The target is a putative pterin-4-alpha-carbinolamine dehydratase from a Marinimicrobia bacterium: MSCLSENEIQDRLLELNGWNFNENAVRKTFTFETYMESIGFINRLAEIAEEANHHPDMVVGWCRIDVAFTSHDQGGVTLACIQMAKAAESVL

The starting design is a 65-residue minibinder: GEEEEEEEEERAIARLRELFGGLRPAVVFFDPERDTYHVLLPFGDGSYMVIRHEAAAVRRLLAEQ

The site combines a target strand, running from Met58 to Gly61, with a helical face that includes Tyr35, Met36, Ile39, Ile42, Asn43, Ala46 and Glu50. The target's His55 and Trp62 sit in loops at either end of that strand. Nothing here is measured: every structure and outcome comes from a prediction model.

In the starting complex, the binder's third strand pairs with the target strand through backbone hydrogen bonds from binder residues Arg52 and Glu54. The binder's first helix lays Leu19 and Phe20 against the helical face, while its second helix meets the target's Tyr35 and Trp62. Each mutant is built on, and compared with, the current lead, meaning the best design so far.

The first mutant is L61W, in the binder's second helix, where Leu61 rests against the target's Tyr35. The change is predicted to be neutral. Tryptophan keeps that contact and also reaches the target's Met36 and Trp62, so touching more surface is not enough in itself. The cost of accommodating such a large ring may cancel what it adds.

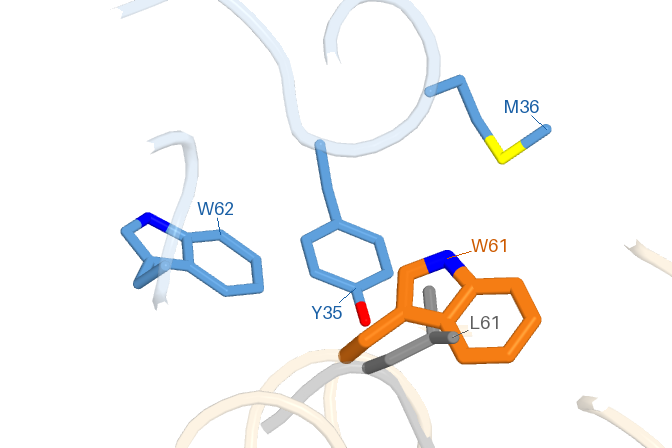
L61W beside target Tyr35, Met36 and Trp62, with the old side chain in gray, the new one in orange and target residues in blue. Here and below, any dashes link polar atoms that lie close in one sampled model; the text goes by what most predictions agree on, which may be fewer bonds.

M49Y alters the binder's third strand, where Met49 lies against the target's Ala46, His55, Pro56 and Met58. Predicted affinity rises, and this mutant becomes the current lead. Of those partners, Tyr49 keeps only His55. Binder Leu23 now reaches target Ala46, but backbone hydrogen bonds to the target's Glu50 and His55 disappear, as does the contact between binder Ile51 and target Ile42. These contacts do not readily explain the gain.

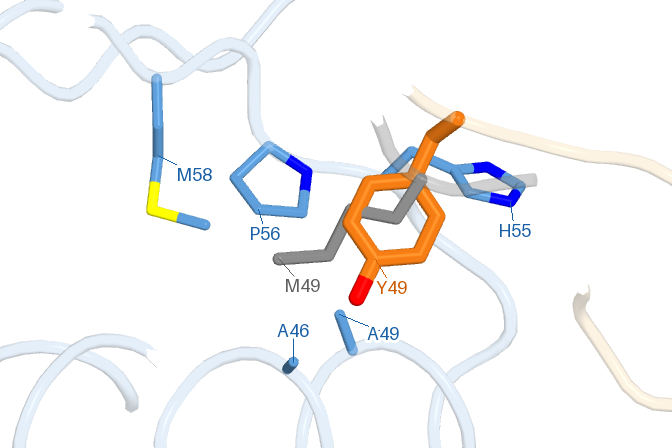
M49Y with target Ala46, Ala49, His55, Pro56 and Met58.

A57L enlarges a side chain in the binder's second helix, where Ala57 sits against the target's Gly61 and Trp62. The result is a large predicted loss, and the model can no longer place the binder reliably. The alanine probably occupies a tight space near the end of the paired strands, with too little room for leucine.

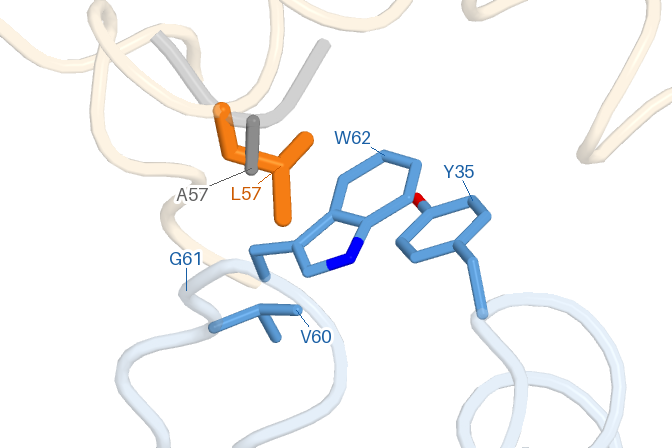
A57L with target Tyr35, Val60, Gly61 and Trp62.

F43N+Y49Q+A57V+V58F changes both ends of the interface. The binder's Phe43 and Tyr49 touch target His55, its Ala57 meets target Gly61 and Trp62, and its Val58 only grazes target Tyr35. The modelled interface deteriorates sharply. Yet those contacts persist, binder Asn43 adds a hydrogen bond to His55, and the binder's Val57 and His53 both pick up Tyr35. Crowding at position 57 or the loss of aromatic rings beside His55 could be responsible, but the effects cannot be separated.

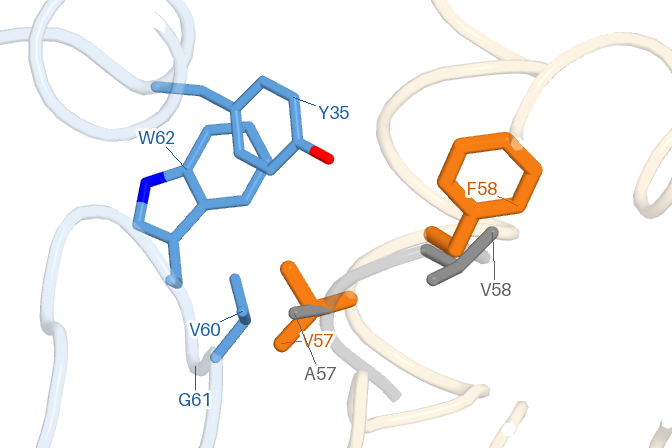
A57V+V58F with target Tyr35, Val60, Gly61 and Trp62.

L61F returns to the binder leucine that leans on target Tyr35. This mutation is predicted to be beneficial, and it joins M49Y in the current lead. Phe61 covers both Tyr35 and Met36 on the target. A single aromatic ring plausibly suits this hydrophobic patch, reaching farther than leucine without the bulk of tryptophan.

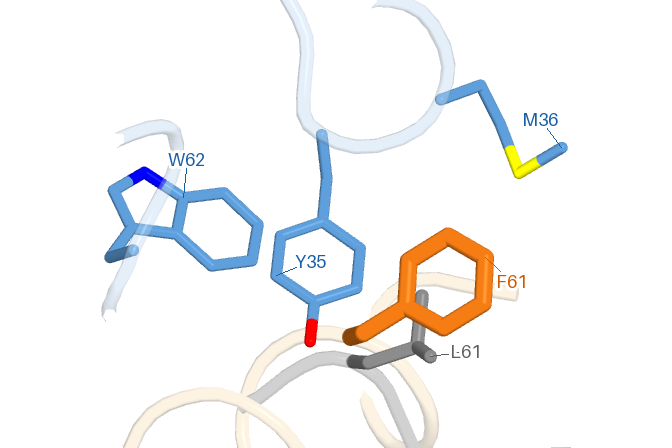
L61F with target Tyr35, Met36 and Trp62.

Next comes F43A+R52P+H53Q+E64D. In the current lead, Phe43 touches target Asn53 and His55, Arg52 pairs its backbone with target Met58 and Val60, His53 lies on that same valine, and Glu64 meets target Trp62. Predicted affinity falls steeply, and no dependable binding mode emerges. Proline is the natural suspect, since it lacks the backbone NH used in strand pairing and fits poorly within a sheet, although the other mutations may contribute.

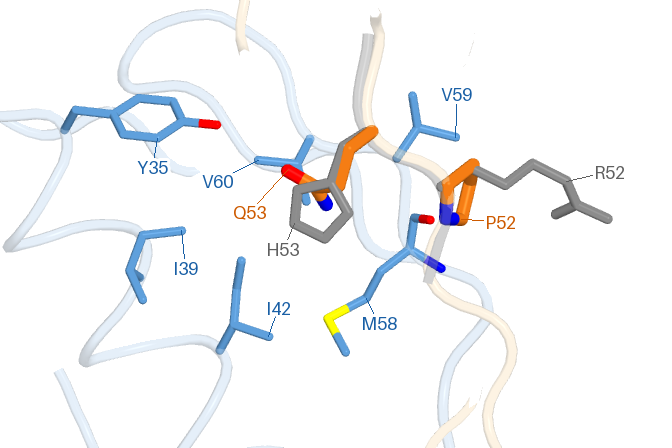
R52P+H53Q, overlaid on the earlier design's pose, with target Tyr35, Ile39, Ile42, Met58, Val59 and Val60.

Y49S replaces the binder tyrosine beside target His55 with a small residue that also carries a hydroxyl. The mutant is inferior by the score. Serine still touches His55, which suggests that neither a hydroxyl nor contact alone is sufficient. The broad ring of tyrosine may be a better partner for the flat histidine side chain.

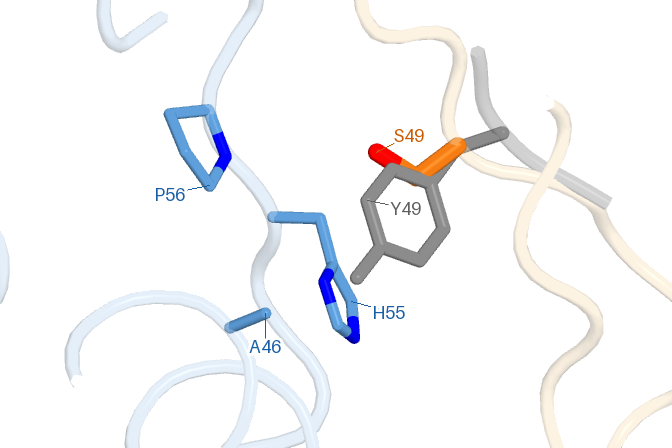
Y49S with target Ala46, His55 and Pro56.

E54K reverses a charge on the binder's third strand. Glu54 pairs its backbone with target Val60, rests on target Gly61 and forms a salt bridge with target Arg64. The mutation is predicted to be strongly deleterious, leaving the binder's position uncertain. A likely reason is that lysine both removes the salt bridge and brings a positive charge close to the arginine.

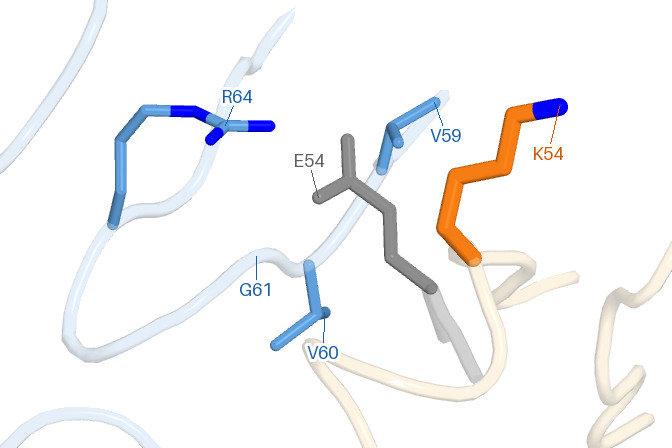
E54K, overlaid on the earlier design's pose, with target Val59, Val60, Gly61 and Arg64.

F61R puts a long, charged side chain where binder Phe61 covers the target's Tyr35 and Met36. Predicted affinity falls. Arginine reaches the same residues, so the difference probably lies in the chemistry: its charged tip prefers water, and its flexible chain offers this patch less than a rigid, nonpolar ring does.

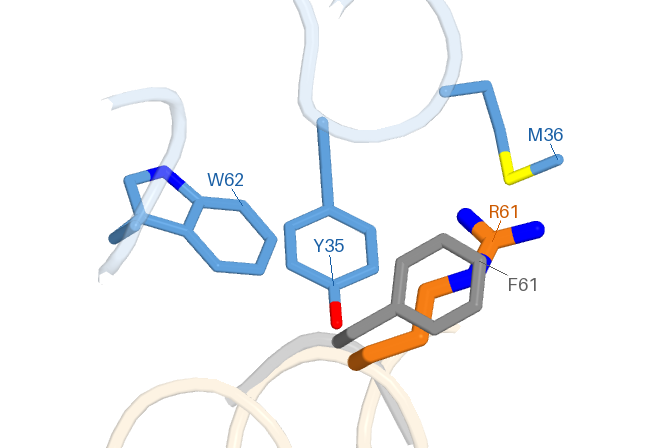
F61R with target Tyr35, Met36 and Trp62.

E64G removes a side chain near the binder's C terminus, where Glu64 lies against target Trp62. Predicted affinity is essentially unchanged, and the current lead keeps its glutamate. Glycine makes no lasting contact with the target, so this interaction appears dispensable, perhaps because the binder's Ala57 and Arg60 also cover the tryptophan.

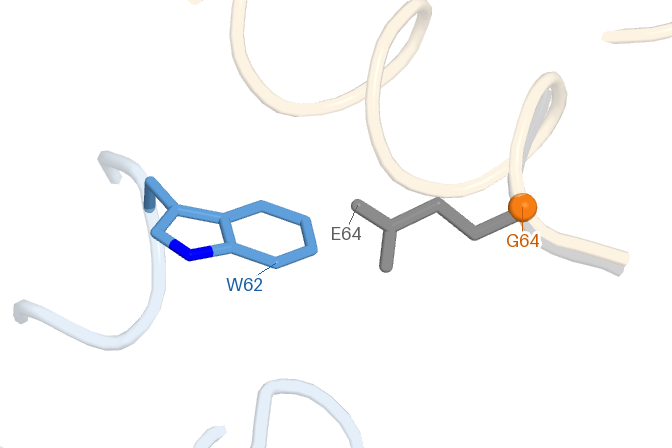
E64G with target Trp62.

Y49I+E54A+A57G+R60K spans the binder's third strand and second helix. Tyr49 touches target His55, Glu54 bridges to target Arg64, and Ala57 and Arg60 lie against target Trp62. The combination brings a large predicted loss. Binder Ala54 keeps the backbone pairing with target Val60 but loses the salt bridge and the Gly61 contact, while binder Gly57 only brushes Trp62. New contacts with the target's Ala46, Glu47 and Tyr35 do not compensate. The missing salt bridge would fit the E54K result, though it is not isolated here.

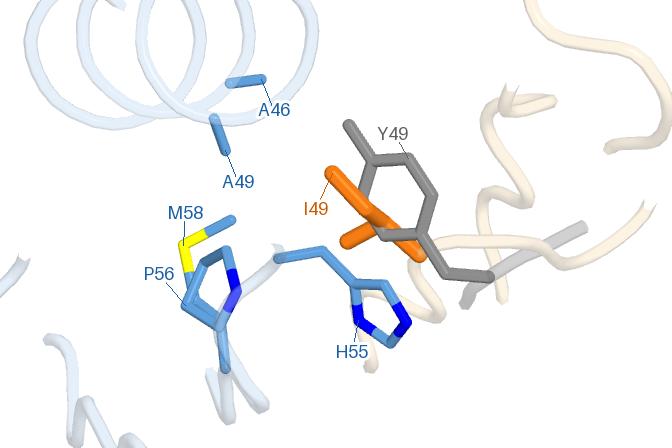
Y49I, one mutation of this set, with target Ala46, Ala49, His55, Pro56 and Met58.

L19F moves to the binder's first helix, where Leu19 contacts the target's Met36 and Ile39 and makes a backbone hydrogen bond to its Asn43. The modelled interface neither improves nor deteriorates, so Leu19 stays. Phenylalanine reproduces the same interactions, suggesting that either hydrophobic side chain covers this patch adequately.

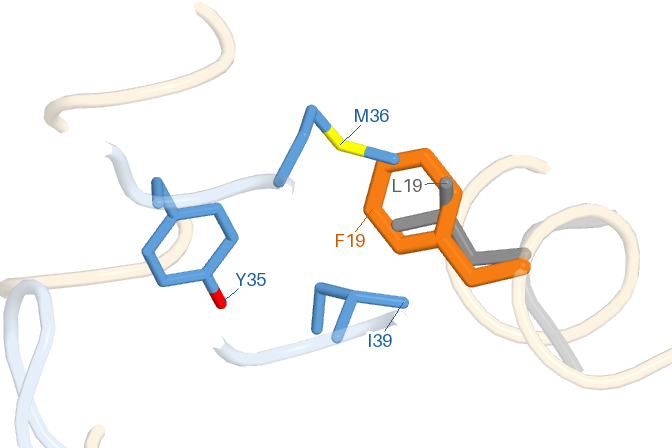
L19F with target Tyr35, Met36 and Ile39.

E54F substitutes an aromatic ring for the binder glutamate that engages target Val60, Gly61 and Arg64. This mutant is far inferior by the score, and the model finds no convincing arrangement for the complex. Phenylalanine is uncharged, so repulsion cannot account for every loss at this position. What lysine, alanine and phenylalanine all lack is a carboxylate to pair with Arg64.

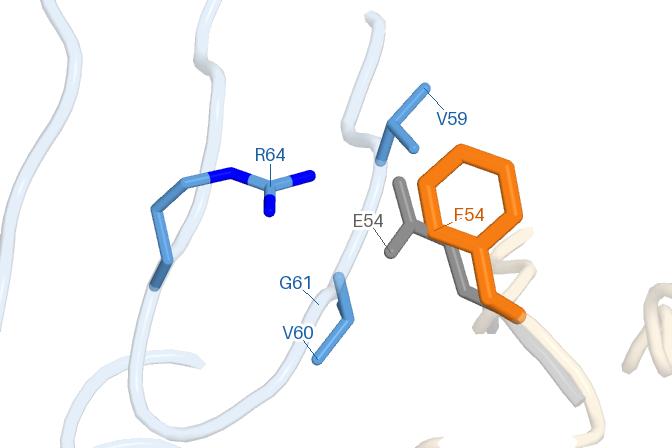
E54F, overlaid on the earlier design's pose, with target Val59, Val60, Gly61 and Arg64.

L23V+Y49I+R60K+F61L is spread across the binding face. Binder Leu23 sits on target Asn43 and Ala46, Tyr49 on target His55, Arg60 on target Trp62, and Phe61 on target Tyr35 and Met36. Predicted affinity falls a long way. Val23 loses steady contact and Leu61 gives up Met36, although Ile49 adds target Ala46 and Pro56, and Lys60 still meets Trp62. The mutant removes both residues behind the earlier predicted gains, so several losses may be adding up.

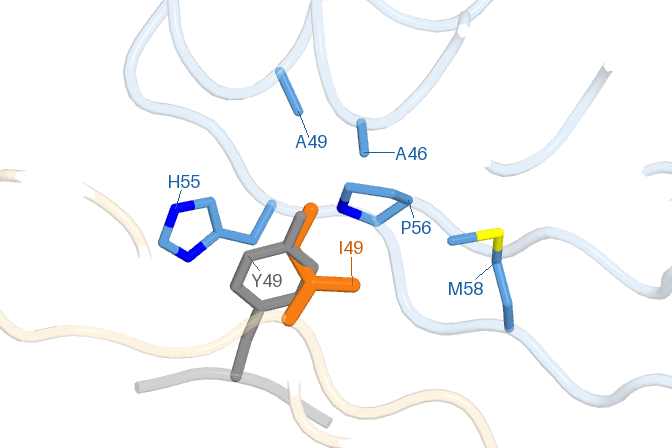
The Y49I mutation of this set, with target Ala46, Ala49, His55, Pro56 and Met58.

G21A+F43M+G44R+D45S centers on the binder's second strand and the loop after it, with one change in the first helix. Phe43 touches target Asn53 and His55, Gly44 just reaches target Glu50, and Gly21 and Asp45 have no regular partner on the target. The modelled interface improves, and all four mutations enter the current lead. Arg44 now lies along Glu50, forming a salt bridge and a backbone hydrogen bond. Met43 keeps His55, while Ala21 and Ser45 stay out of steady contact. The new charge pair is an appealing explanation, perhaps helped by removing the negative Asp45, but no single mutation can be credited.

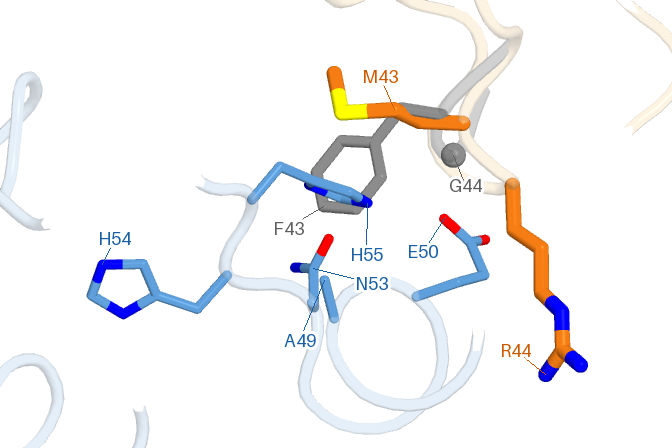
F43M+G44R with target Ala49, Glu50, Asn53, His54 and His55.

Y49M restores the binder's original methionine in this new background, replacing the tyrosine next to target His55. The reversion is predicted to be deleterious. Methionine nevertheless touches the target's Ala46 and Pro56 as well as His55, and binder Met43 gains target Glu50. Tyrosine is thus preferred in two backgrounds despite its narrower reach, possibly because of how its ring meets the histidine.

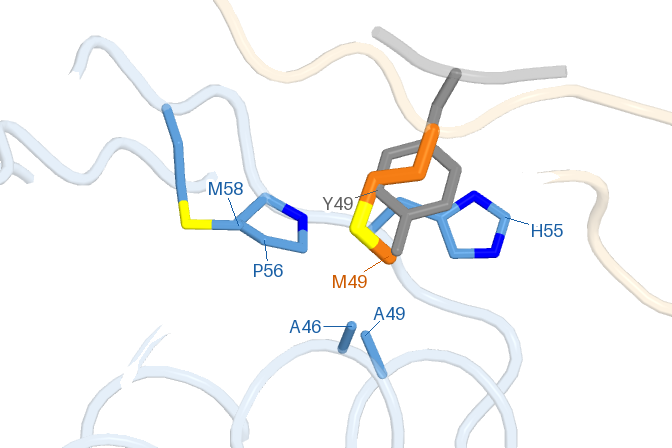
Y49M with target Ala46, Ala49, His55, Pro56 and Met58.

L23I swaps in an isomer in the binder's first helix, where Leu23 rests on target Asn43 and Ala46. The outcome is a predicted loss. Isoleucine holds on to Asn43 but not Ala46. It branches closer to the backbone than leucine does, which probably leaves its bulk poorly placed to span both residues.

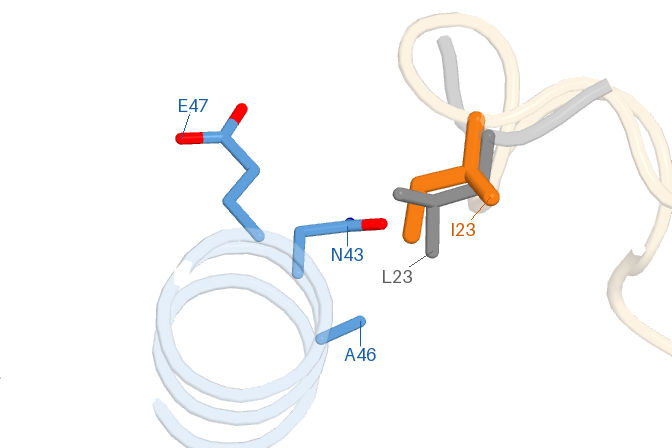
L23I with target Asn43, Ala46 and Glu47.

L23G strips away the same binder side chain that covers target Asn43 and Ala46. The modelled interface deteriorates, and glycine makes no persistent contact with the target. This supports the idea that leucine's reach matters, although glycine may also loosen the helix by making its backbone more flexible.

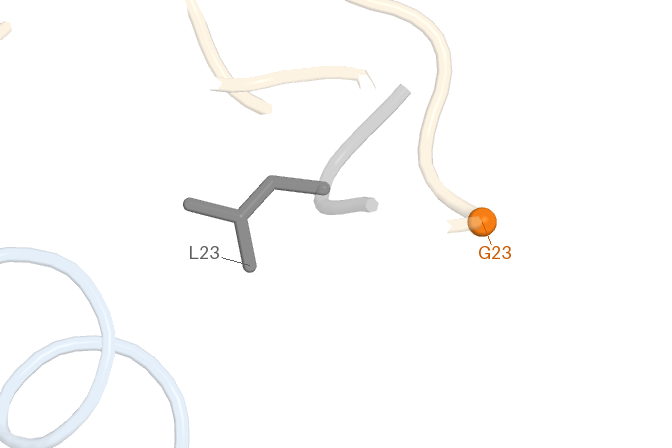
L23G, with the old binder overlaid on the new pose and no target residue near enough to be drawn.

M43R adds a positive charge to the binder's second strand, where Met43 touches target His55. The mutation is predicted to be neutral and is not carried forward. Arginine keeps the His55 contact and forms no salt bridge with the nearby target Glu50. Its long aliphatic stem may simply stand in for methionine.

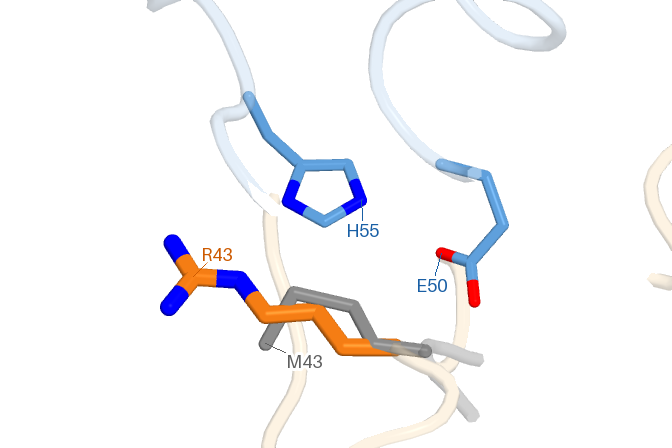
M43R with target Glu50 and His55.

The best design overall carries G21A+F43M+G44R+D45S+M49Y+L61F, a large predicted gain over the start with a confidently modelled interface: GEEEEEEEEERAIARLRELFAGLRPAVVFFDPERDTYHVLLPMRSGSYYVIRHEAAAVRRFLAEQ

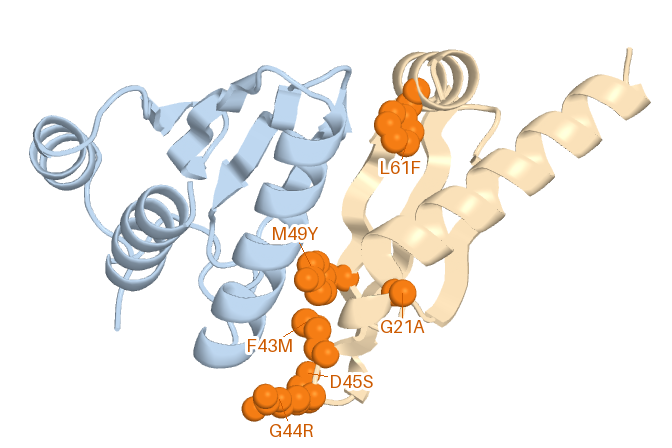
The whole final complex, with the target in pale blue, the binder in pale orange and side chains that differ from the start as orange spheres.

For this target, the predictions favor a binder built around strand pairing, with the backbones of binder positions 52 and 54 bonded to target Met58 and Val60. Glutamate at binder position 54, facing target Arg64, is among the clearest side-chain preferences, along with a small alanine at 57 against target Gly61 and Trp62.

Around that core, they favor tyrosine at binder position 49 beside target His55, phenylalanine at 61 over target Tyr35 and Met36, and leucine at 23 across target Asn43 and Ala46. Hydrophobic residues at binder positions 19 and 20 cover the patch around target Ile39. A loop presenting Arg44 to target Glu50 also looks useful, though the evidence comes from a combined mutant. Binder positions 19, 43 and 64 each tolerate the single substitution tried there.

The predictions argue against lysine or phenylalanine at 54, leucine-sized bulk at 57, arginine at 61, serine or methionine at 49, isoleucine or glycine at 23, and probably proline in the pairing strand. They also give no reason to chase extra contacts for their own sake, since a side chain that touches more of this target often fares no better than one whose shape and chemistry suit its neighbors.